# Designing an antibody Fv against an Enterobacterales DUF1641 protein

Target, a DUF1641 domain-containing protein: MPAADIDVMWTKLLKEDAGSRKMILEEIHELIRDGEIETAKGMLRTLIKVTCGFPAISNEVGRNSKSIMRMLSPDTDPGVKAFMAVVKAAERQSLKML

Starting Fv: VH: DVKLVESGGGLVKPGGSLKLSCAASGFTINSALMSWVRQTPEKRLEWVAIILISGGLQYYSDSVKGRFTISRDNAKNTLYLQMSSLKSEDTAMYYCTRGHPKRPFLTFMGYWGQGTSVTVSS VL: DIQMTQSPASLSASVGETVTITCRASGNIYNYLAWYQQKQGKSPQLLVYNANTLEDGVPSRFSGSGSGTQYSLKINSLQPEDFGSYYCQHQFQPPLTFGGGTKLEIK

Structure prediction before any mutation:
Amino acid sequence: MPAADIDVMWTKLLKEDAGSRKMILEEIHELIRDGEIETAKGMLRTLIKVTCGFPAISNEVGRNSKSIMRMLSPDTDPGVKAFMAVVKAAERQSLKML
Amino acid sequence: DVKLVESGGGLVKPGGSLKLSCAASGFTINSALMSWVRQTPEKRLEWVAIILISGGLQYYSDSVKGRFTISRDNAKNTLYLQMSSLKSEDTAMYYCTRGHPKRPFLTFMGYWGQGTSVTVSS
Amino acid sequence: DIQMTQSPASLSASVGETVTITCRASGNIYNYLAWYQQKQGKSPQLLVYNANTLEDGVPSRFSGSGSGTQYSLKINSLQPEDFGSYYCQHQFQPPLTFGGGTKLEIK
């Protein structure tokens, strides 16, 4: 799901409210723990797109942006190490935004 | 136990003002996304406003923007909806809602209060 | 804006029957869908979230399903206490629109 599908309210929520960024990160982790991986991918893709962008994640994890976007697309089955590296990078980037 | 109790509804003339309250217990309102939702006489449900965790950002539906203000008092654990320039189409039952405790970004209306009735009529 | 088209608007059924209520979204909502039950004179109560997850305390005769733009709520072995109105809602992006509702009457 591209960020262009999210209206101004959701963009402002995730860019401008550190409490909401923390809350969505906690929700993503709980979704992963509960095995709801497709939902977690979608929320993670949205968070990245409207906050730090895929280039920032690409730079941190050492994978090109296209590979990261494919990893988070529906019905793909990424390796656990690669997927969790993206999760951790998104968390670090979101916390930098304060 | 989570509890949300709305109050402050009533009958008001067009152009008037009214302030709704939602007393929360069983959780701290600054730890949750809080919303107002209304139900029209035709039984349609409409989202009205949301206040973010930080409390510094609020969002409104287009139909109420500029006329309604959502706010909260963390010390009283109470959410408010200040309504002004009321119109007949604002007639509805107004509900206070709290995001789901486990999945707040999958559903913002996990818990609902009992509602308070607002009628805007000549 | 994503619109929710809910059907049927009203439904009569007997105790013990199975009923299905449907919602169609005008665009993909990626399972960000909730179902609510509203009994006469009461506030809505959450039944299902994330399209198919039952809220705690909801009887297992309720089930949600669907993906993309098409979603359903199924009630197996209808009970007298299931009488009321049902609403779907998406939470994918504002406005957080609701379906028009389904009034379920028990024969």

The site was mostly helical and mixed hydrophobic with acidic side chains. CDR-H2 of the starting Fv lay along the target from M9 to M23, while CDR-H3 reached a hydrophobic patch around target W10, I24 and M43, as well as the acidic E27 and D34.

All structures and binding outcomes here were computed, and none was measured in the lab. Binder residues carry a VH or VL label, and numbering is sequential along each chain, without an antibody numbering scheme. Each step was made from, and compared with, the best design up to that point, called the working design.

## The heavy-chain loops and the target's acidic residues

Step 1 combined VH S54T+L106Q with VL P94T. VH S54 had hydrogen-bonded to target D17, VH L106 had rested against target T39 and M43, and VL P94 against target M9. The calculation favored the set, and it became the working design. The pose shifted, VH Q106 formed a hydrogen bond to target E27, both threonines made only light contact, and VH K102 lost its salt bridge to target D34. An amide plausibly suited the neighborhood of a carboxylate better than leucine had, although no single mutation could be credited.

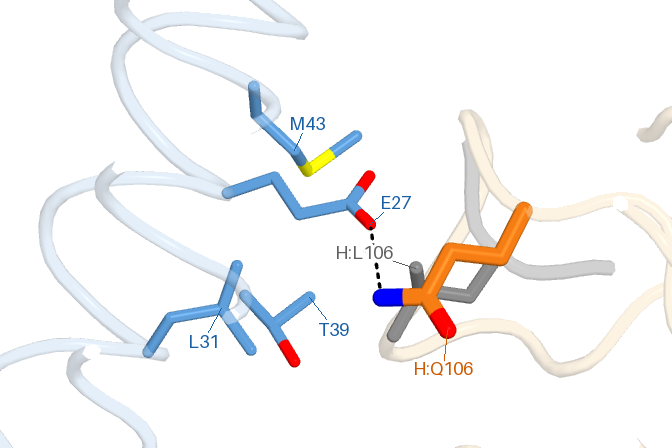
VH L106Q, with the old side chain in gray, the new one in orange, and target E27, L31, T39 and M43 in blue. These views use one predicted model apiece and draw its polar contacts as dashes; the discussion ignores those that don't recur across predictions.

Step 2 tried VH T54R+R103A with VL Y30R. VH T54 had grazed target L13, D17 and S20, and VL Y30 had no steady partner. VH R103 had lain along target E27 and L31, forming salt bridges to E30, D34 and E36. The mutations were predicted to impair binding and were dropped. The variant could not be placed reliably, but alanine cannot pair with carboxylates, so lost charge pairing was a reasonable suspect.

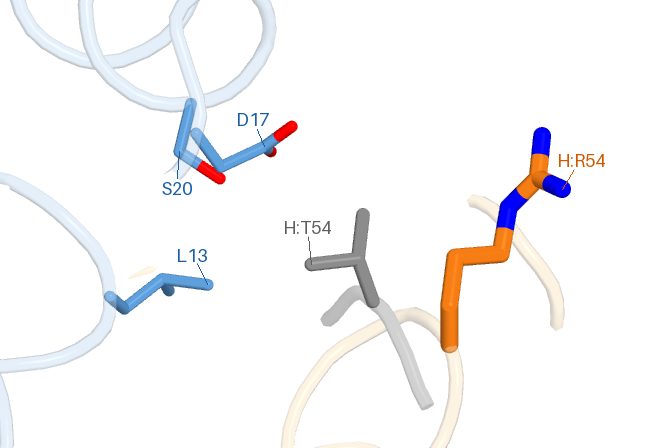
VH T54R laid onto the earlier pose, near target L13, D17 and S20.

Step 3 made VH I53G and VL Y30D+Y32M. VH I53 had leaned on target M23, VL Y32 had brushed target G42 and M43, and VL Y30 had remained free. This set was disfavored by the calculation. In a shifted pose, VH G53 only skimmed the target, neither new VL residue held a contact, and VH R103 lost its salt bridges to target D34 and E36. Glycine removes a hydrophobic side chain and frees the backbone, which may have unsettled CDR-H2.

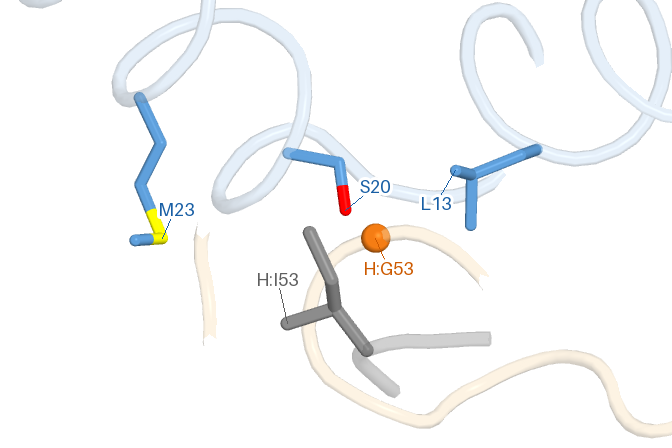
VH I53G with target L13, S20 and M23.

Step 4 introduced VH R103E+P104A and VL F92L. VH R103 had paired with the target's acidic cluster, VH P104 had sat against target M23 and E27, and VL F92 against target D5. The combination was expected to reduce affinity, and it gave no dependable pose. Glutamate may have been repelled by the cluster, and losing proline may have loosened CDR-H3.

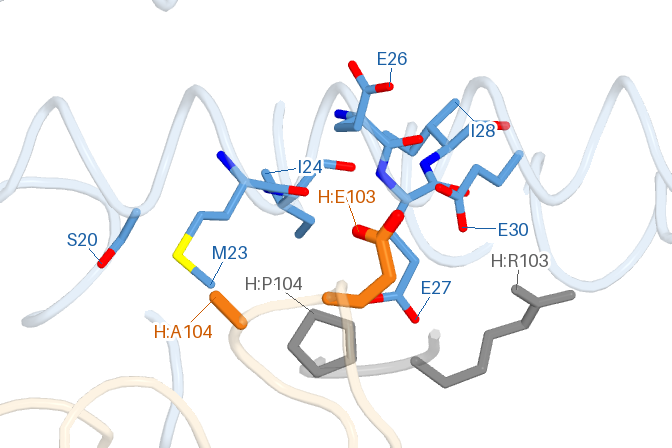
VH R103E+P104A laid onto the earlier pose, with target residues including M23, E27 and E30.

Step 5 was VH I50L+L52W+R103Y. VH I50 had just reached target M9, VH L52 had covered target M9, W10 and L13, and VH R103 had supplied its salt bridges. The calculation strongly disfavored the variant. With no trustworthy pose, the cause stayed open: tyrosine lacks arginine's charge, and tryptophan may have been too bulky against the helix.

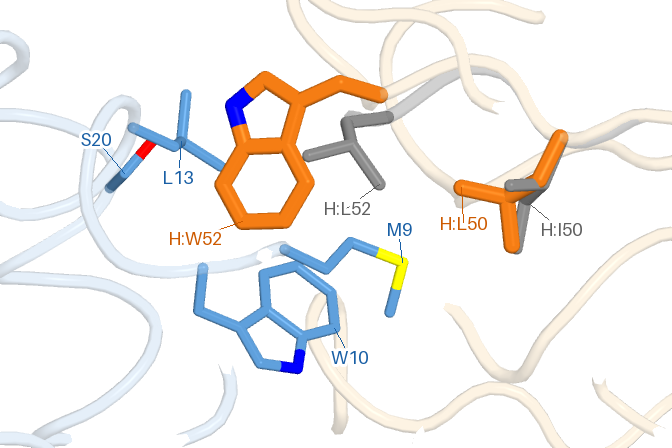
VH I50L+L52W laid onto the earlier pose, beside target M9, W10, L13 and S20.

Step 6, VH P104W+Q106K, replaced the proline against target M23 and E27 and the glutamine bonded to E27. It was predicted to impair binding severely, and the binding mode was uncertain. Lysine near a glutamate looks attractive, but any benefit may have been outweighed by the cost of burying a charge or of fitting an indole into a proline's space.

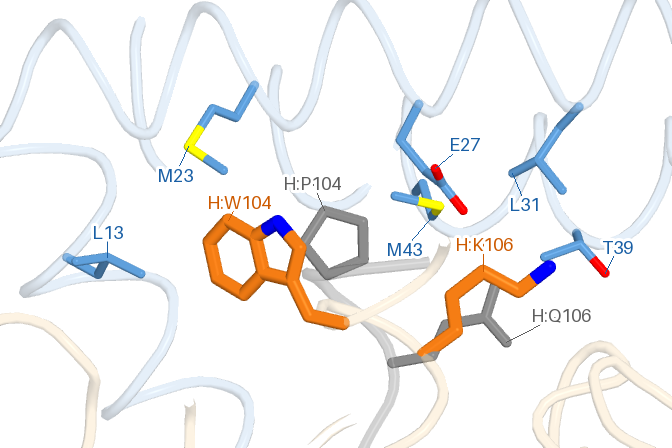
VH P104W+Q106K among target residues including M23, E27 and M43.

Step 7 made VH R103K+F105L. VH R103 had engaged the acidic cluster, while VH F105 had nestled among target W10, L14, S20, M23, I24 and M43, its backbone hydrogen-bonded to E27. The pair was expected to reduce affinity sharply, and no reliable pose emerged. Charge and hydrophobic character were both conserved, which suggested that shape mattered: the broad aromatic ring, arginine's reach, or both.

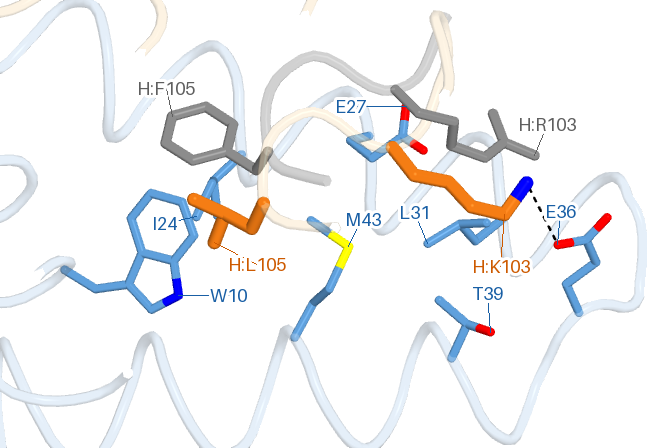
VH R103K+F105L with target residues including W10, I24, E27 and E36.

## CDR-L1, CDR-H2 and the surface around target W10

Step 8 paired VH L57Y with VL Y32Q. VH L57 had contacted target K12 and L13, and VL Y32 had lightly touched target G42 and M43. The pair was predicted to improve binding and was carried forward. VH Y57 kept the leucine's contacts and added a hydrogen bond to target E16, while VL Q32 grazed target T39 and M43. Elsewhere, VL Y30 gained a backbone-to-backbone hydrogen bond with target T39 and VH T107 met target W10, though VH R103 lost target E36. The added hydroxyl may have helped, as may a slimmer residue that let CDR-L1 settle closer.

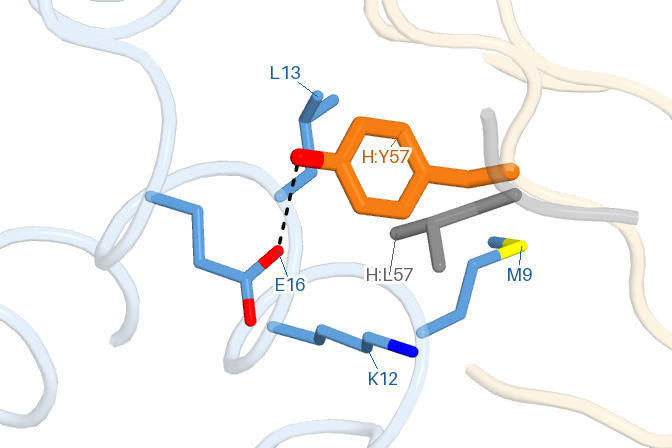
VH L57Y with target M9, K12, L13 and E16.

Step 9 made VH T107P and VL Y30F. VH T107 had rested on target W10, and VL Y30 had lain over target K41, G42 and P74 with its backbone bonded to T39. Favored by the calculation, both mutations entered the working design. VL F30 kept those contacts and added target R45. VH P107 only brushed target M9 and W10, but VH L33 and L52 now reached W10. The VL hydroxyl appeared dispensable, and proline may have steadied CDR-H3.

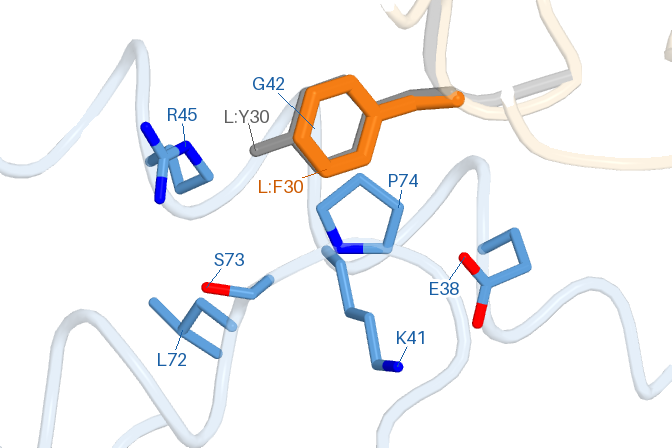
VL Y30F with target residues including K41, G42, R45 and P74.

Step 10 tried VH Y59A+F105P with VL N52E. VH Y59 had pressed against target M9 and hydrogen-bonded to its backbone. VH F105 had contacted target W10, S20, M23 and I24, with a backbone bond to E27, and VL N52 had skimmed target E36. The set was predicted to impair binding greatly. VH A59 and VL E52 held no steady contacts, and VH P105 met target M23, I24 and E27 but lost W10 and the backbone bond. Proline has no amide hydrogen to donate, and this, with the removal of the aromatic rings, probably outweighed a new salt bridge from VH R103 to target E27.

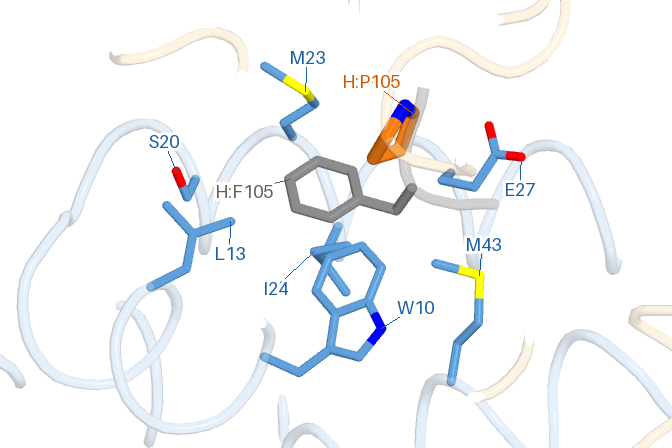
VH F105P with target residues including W10, M23, I24 and E27.

Step 11, VH Y57L with VL Q32Y, restored the starting residues at both positions. VH Y57 had touched target K12 and L13 and bonded to E16, and VL Q32 had rested on target T39. The calculation disfavored the reversal. VH L57 kept only target K12, whereas VL Y32 lay against target T39, G42 and M43 and hydrogen-bonded to the target backbone. Richer light-chain contacts thus did not rescue the pair, hinting that the bond to target E16 mattered more.

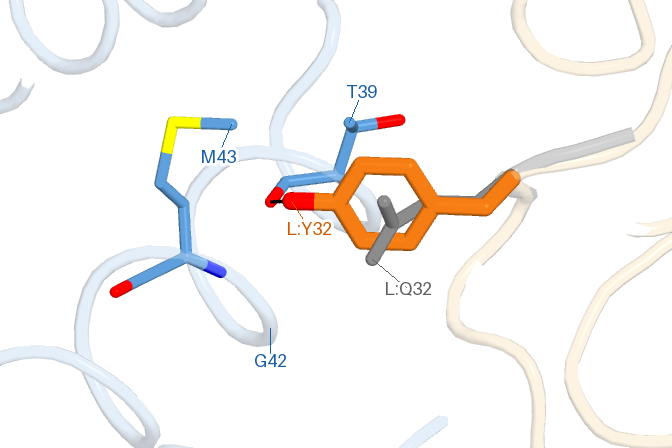
VL Q32Y with target T39, G42 and M43.

Step 12 combined VH T54N and VL N31F, whose old side chains had contacted target L13 and E38, respectively. Predicted binding was essentially unchanged, so the working design stood. Each new residue kept the same partner. VL F30 lost its backbone bonds to target T39 and VL N28 left target P74, perhaps offset by gains in CDR-H3 such as a salt bridge from VH R103 to target E36.

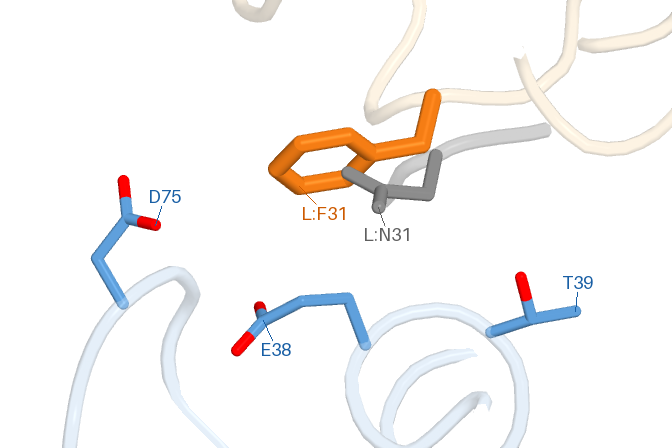
VL N31F with target E38, T39 and D75.

## The CDR-H3 tip and the hydrophobic patch

Step 13 made VH F105W and VL N28W+F30L. VH F105 had occupied the hydrophobic patch, VL N28 had touched target P74, and VL F30 had spanned target K41, G42, R45 and P74 while bonding to T39. The mutations were expected to reduce affinity greatly. No pose was dependable, but the patch may have been too tight for tryptophan, and the CDR-L1 changes could also have contributed.

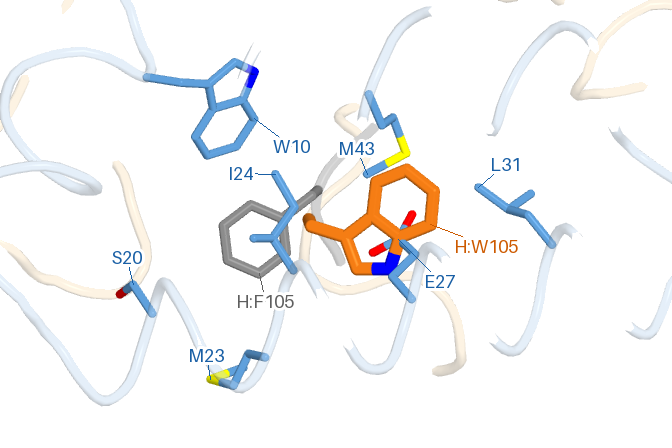
VH F105W laid onto the earlier pose, with target residues including W10, M23 and I24.

Step 14 tried VH F105D with VL N28G+N50V. VH F105 had sat among target W10, S20, M23 and I24, VL N28 had met target P74, and VL N50 had grazed target L31, E36 and T39. The set was heavily disfavored by the calculation, which could not settle on a placement. Stripping water from a carboxylate to bury it among nonpolar groups is costly, making the aspartate a likely contributor.

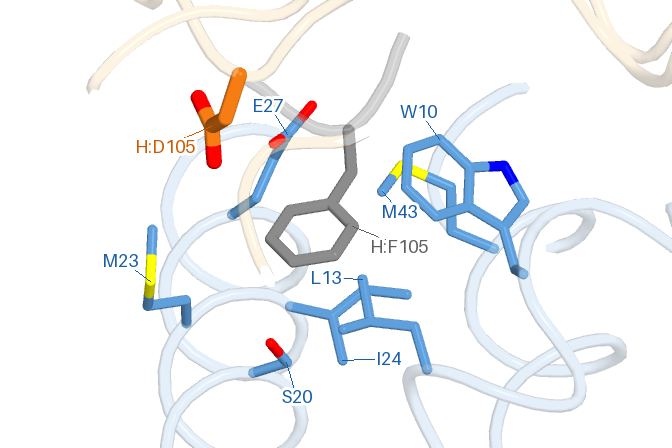
VH F105D laid onto the earlier pose, with target residues including W10, I24 and E27.

Step 15 was VH L33R+F105R. Both old residues had contacted target W10, and the phenylalanine had extended to M23 and I24. This pair was predicted to impair binding by a wide margin and yielded no credible pose. Despite the acidic residues nearby, the surface around target W10 seemed poorly suited to positive charge.

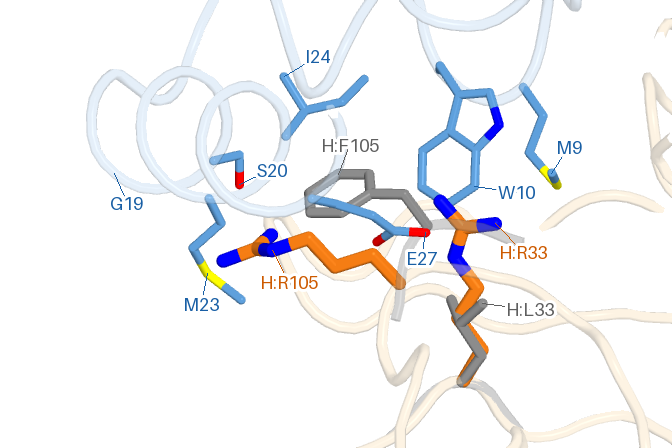
VH L33R+F105R laid onto the earlier pose, with target residues including W10, M23 and E27.

## The light-chain loops and CDR-H2

Step 16 made VL N31F+N52S. VL N31 had lain against target E38, and VL N52 had just reached target E36. The pair was expected to reduce affinity and was not kept. VL F31 stayed on target E38, VL S52 had no steady partner, and VH R103 and VL N50 gained bonds to target E36. As in step 12, VL F30 lost its backbone bonds to target T39 and VL N28 left target P74. The shared VL N31F probably disturbed CDR-L1, but the contacts did not explain why the two outcomes differed.

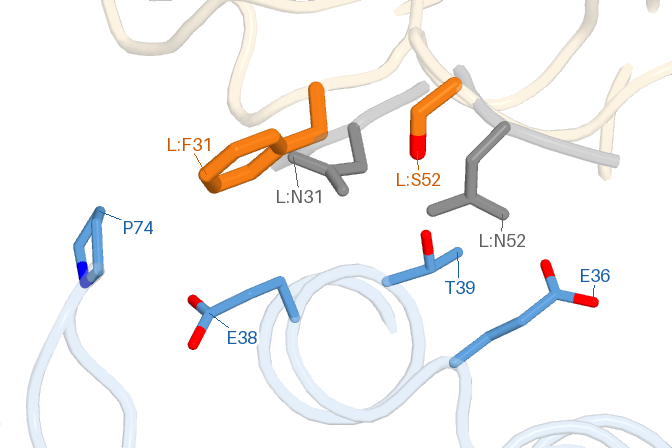
VL N31F+N52S with target E36, E38, T39 and P74.

Step 17 combined VH L52F with VL Q91N+F92Y. VH L52 had covered target M9, W10 and L13, VL Q91 had lacked a steady contact, and VL F92 had brushed target D7. The set was expected to enhance affinity and became the working design. VH F52 kept the leucine's partners, VL N91 grazed target W10, and VL Y92 met target G42 and hydrogen-bonded through its backbone to target W10. VH T54 gained a hydrogen bond to target S20, while VH Y59 lost its bond to target M9. A phenyl ring may have fitted the helix without the bulk of the tryptophan in step 5, though closer CDR-L3 contact could equally have been responsible.

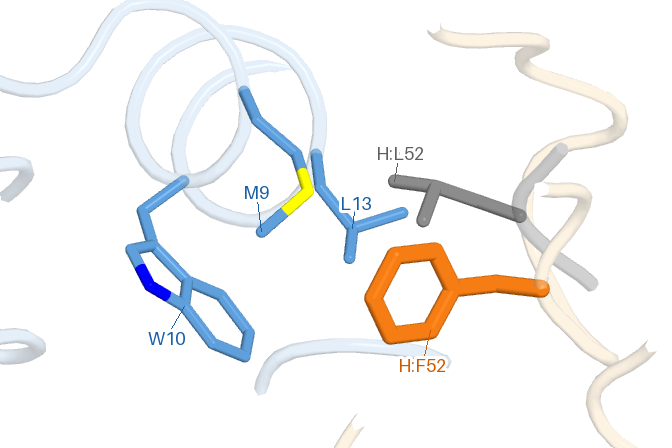
VH L52F with target M9, W10 and L13.

## The whole interface

The design from step 17 was the best overall and was predicted to bind far better than the start. It carried VH L52F+S54T+L57Y+L106Q+T107P and VL Y30F+Y32Q+Q91N+F92Y+P94T.

Final Fv: VH: DVKLVESGGGLVKPGGSLKLSCAASGFTINSALMSWVRQTPEKRLEWVAIIFITGGYQYYSDSVKGRFTISRDNAKNTLYLQMSSLKSEDTAMYYCTRGHPKRPFQPFMGYWGQGTSVTVSS VL: DIQMTQSPASLSASVGETVTITCRASGNIFNQLAWYQQKQGKSPQLLVYNANTLEDGVPSRFSGSGSGTQYSLKINSLQPEDFGSYYCQHNYQTPLTFGGGTKLEIK

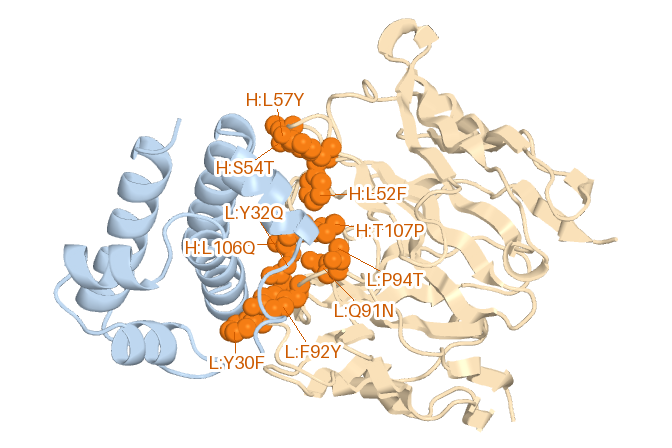
The final complex, with the target in pale blue, the binder in pale orange, and side chains that differ from the start as orange spheres.

Because mutations always came in groups, preferences at single positions remained inferences. The predictions favored a hydrophobic center, with phenylalanine at VH 105 among target W10, L13, L14, M23 and I24, another at VH 52 against target M9, W10 and L13, and VH I53 and P104 on target M23. Around it they favored partners for the target's carboxylates: arginine at VH 103 for D34, glutamine at VH 106 for E27, and tyrosine at VH 57 for E16. Further aromatic residues widened the interface, with VH Y59 on target M9 and K12, VL F30 across target K41, G42, R45 and P74, and VL Y92 on target G42.

The calculation disfavored every set that replaced VH R103, P104 or F105, even conservatively. It also argued against charge in the hydrophobic patch, tryptophan at VH 52, 104 or 105, and trimming VH I53 or Y59. Phenylalanine at VL 31 brought no predicted gain, and the favored design kept the small, polar asparagine there, with the CDR-L1 backbone bonded to target T39.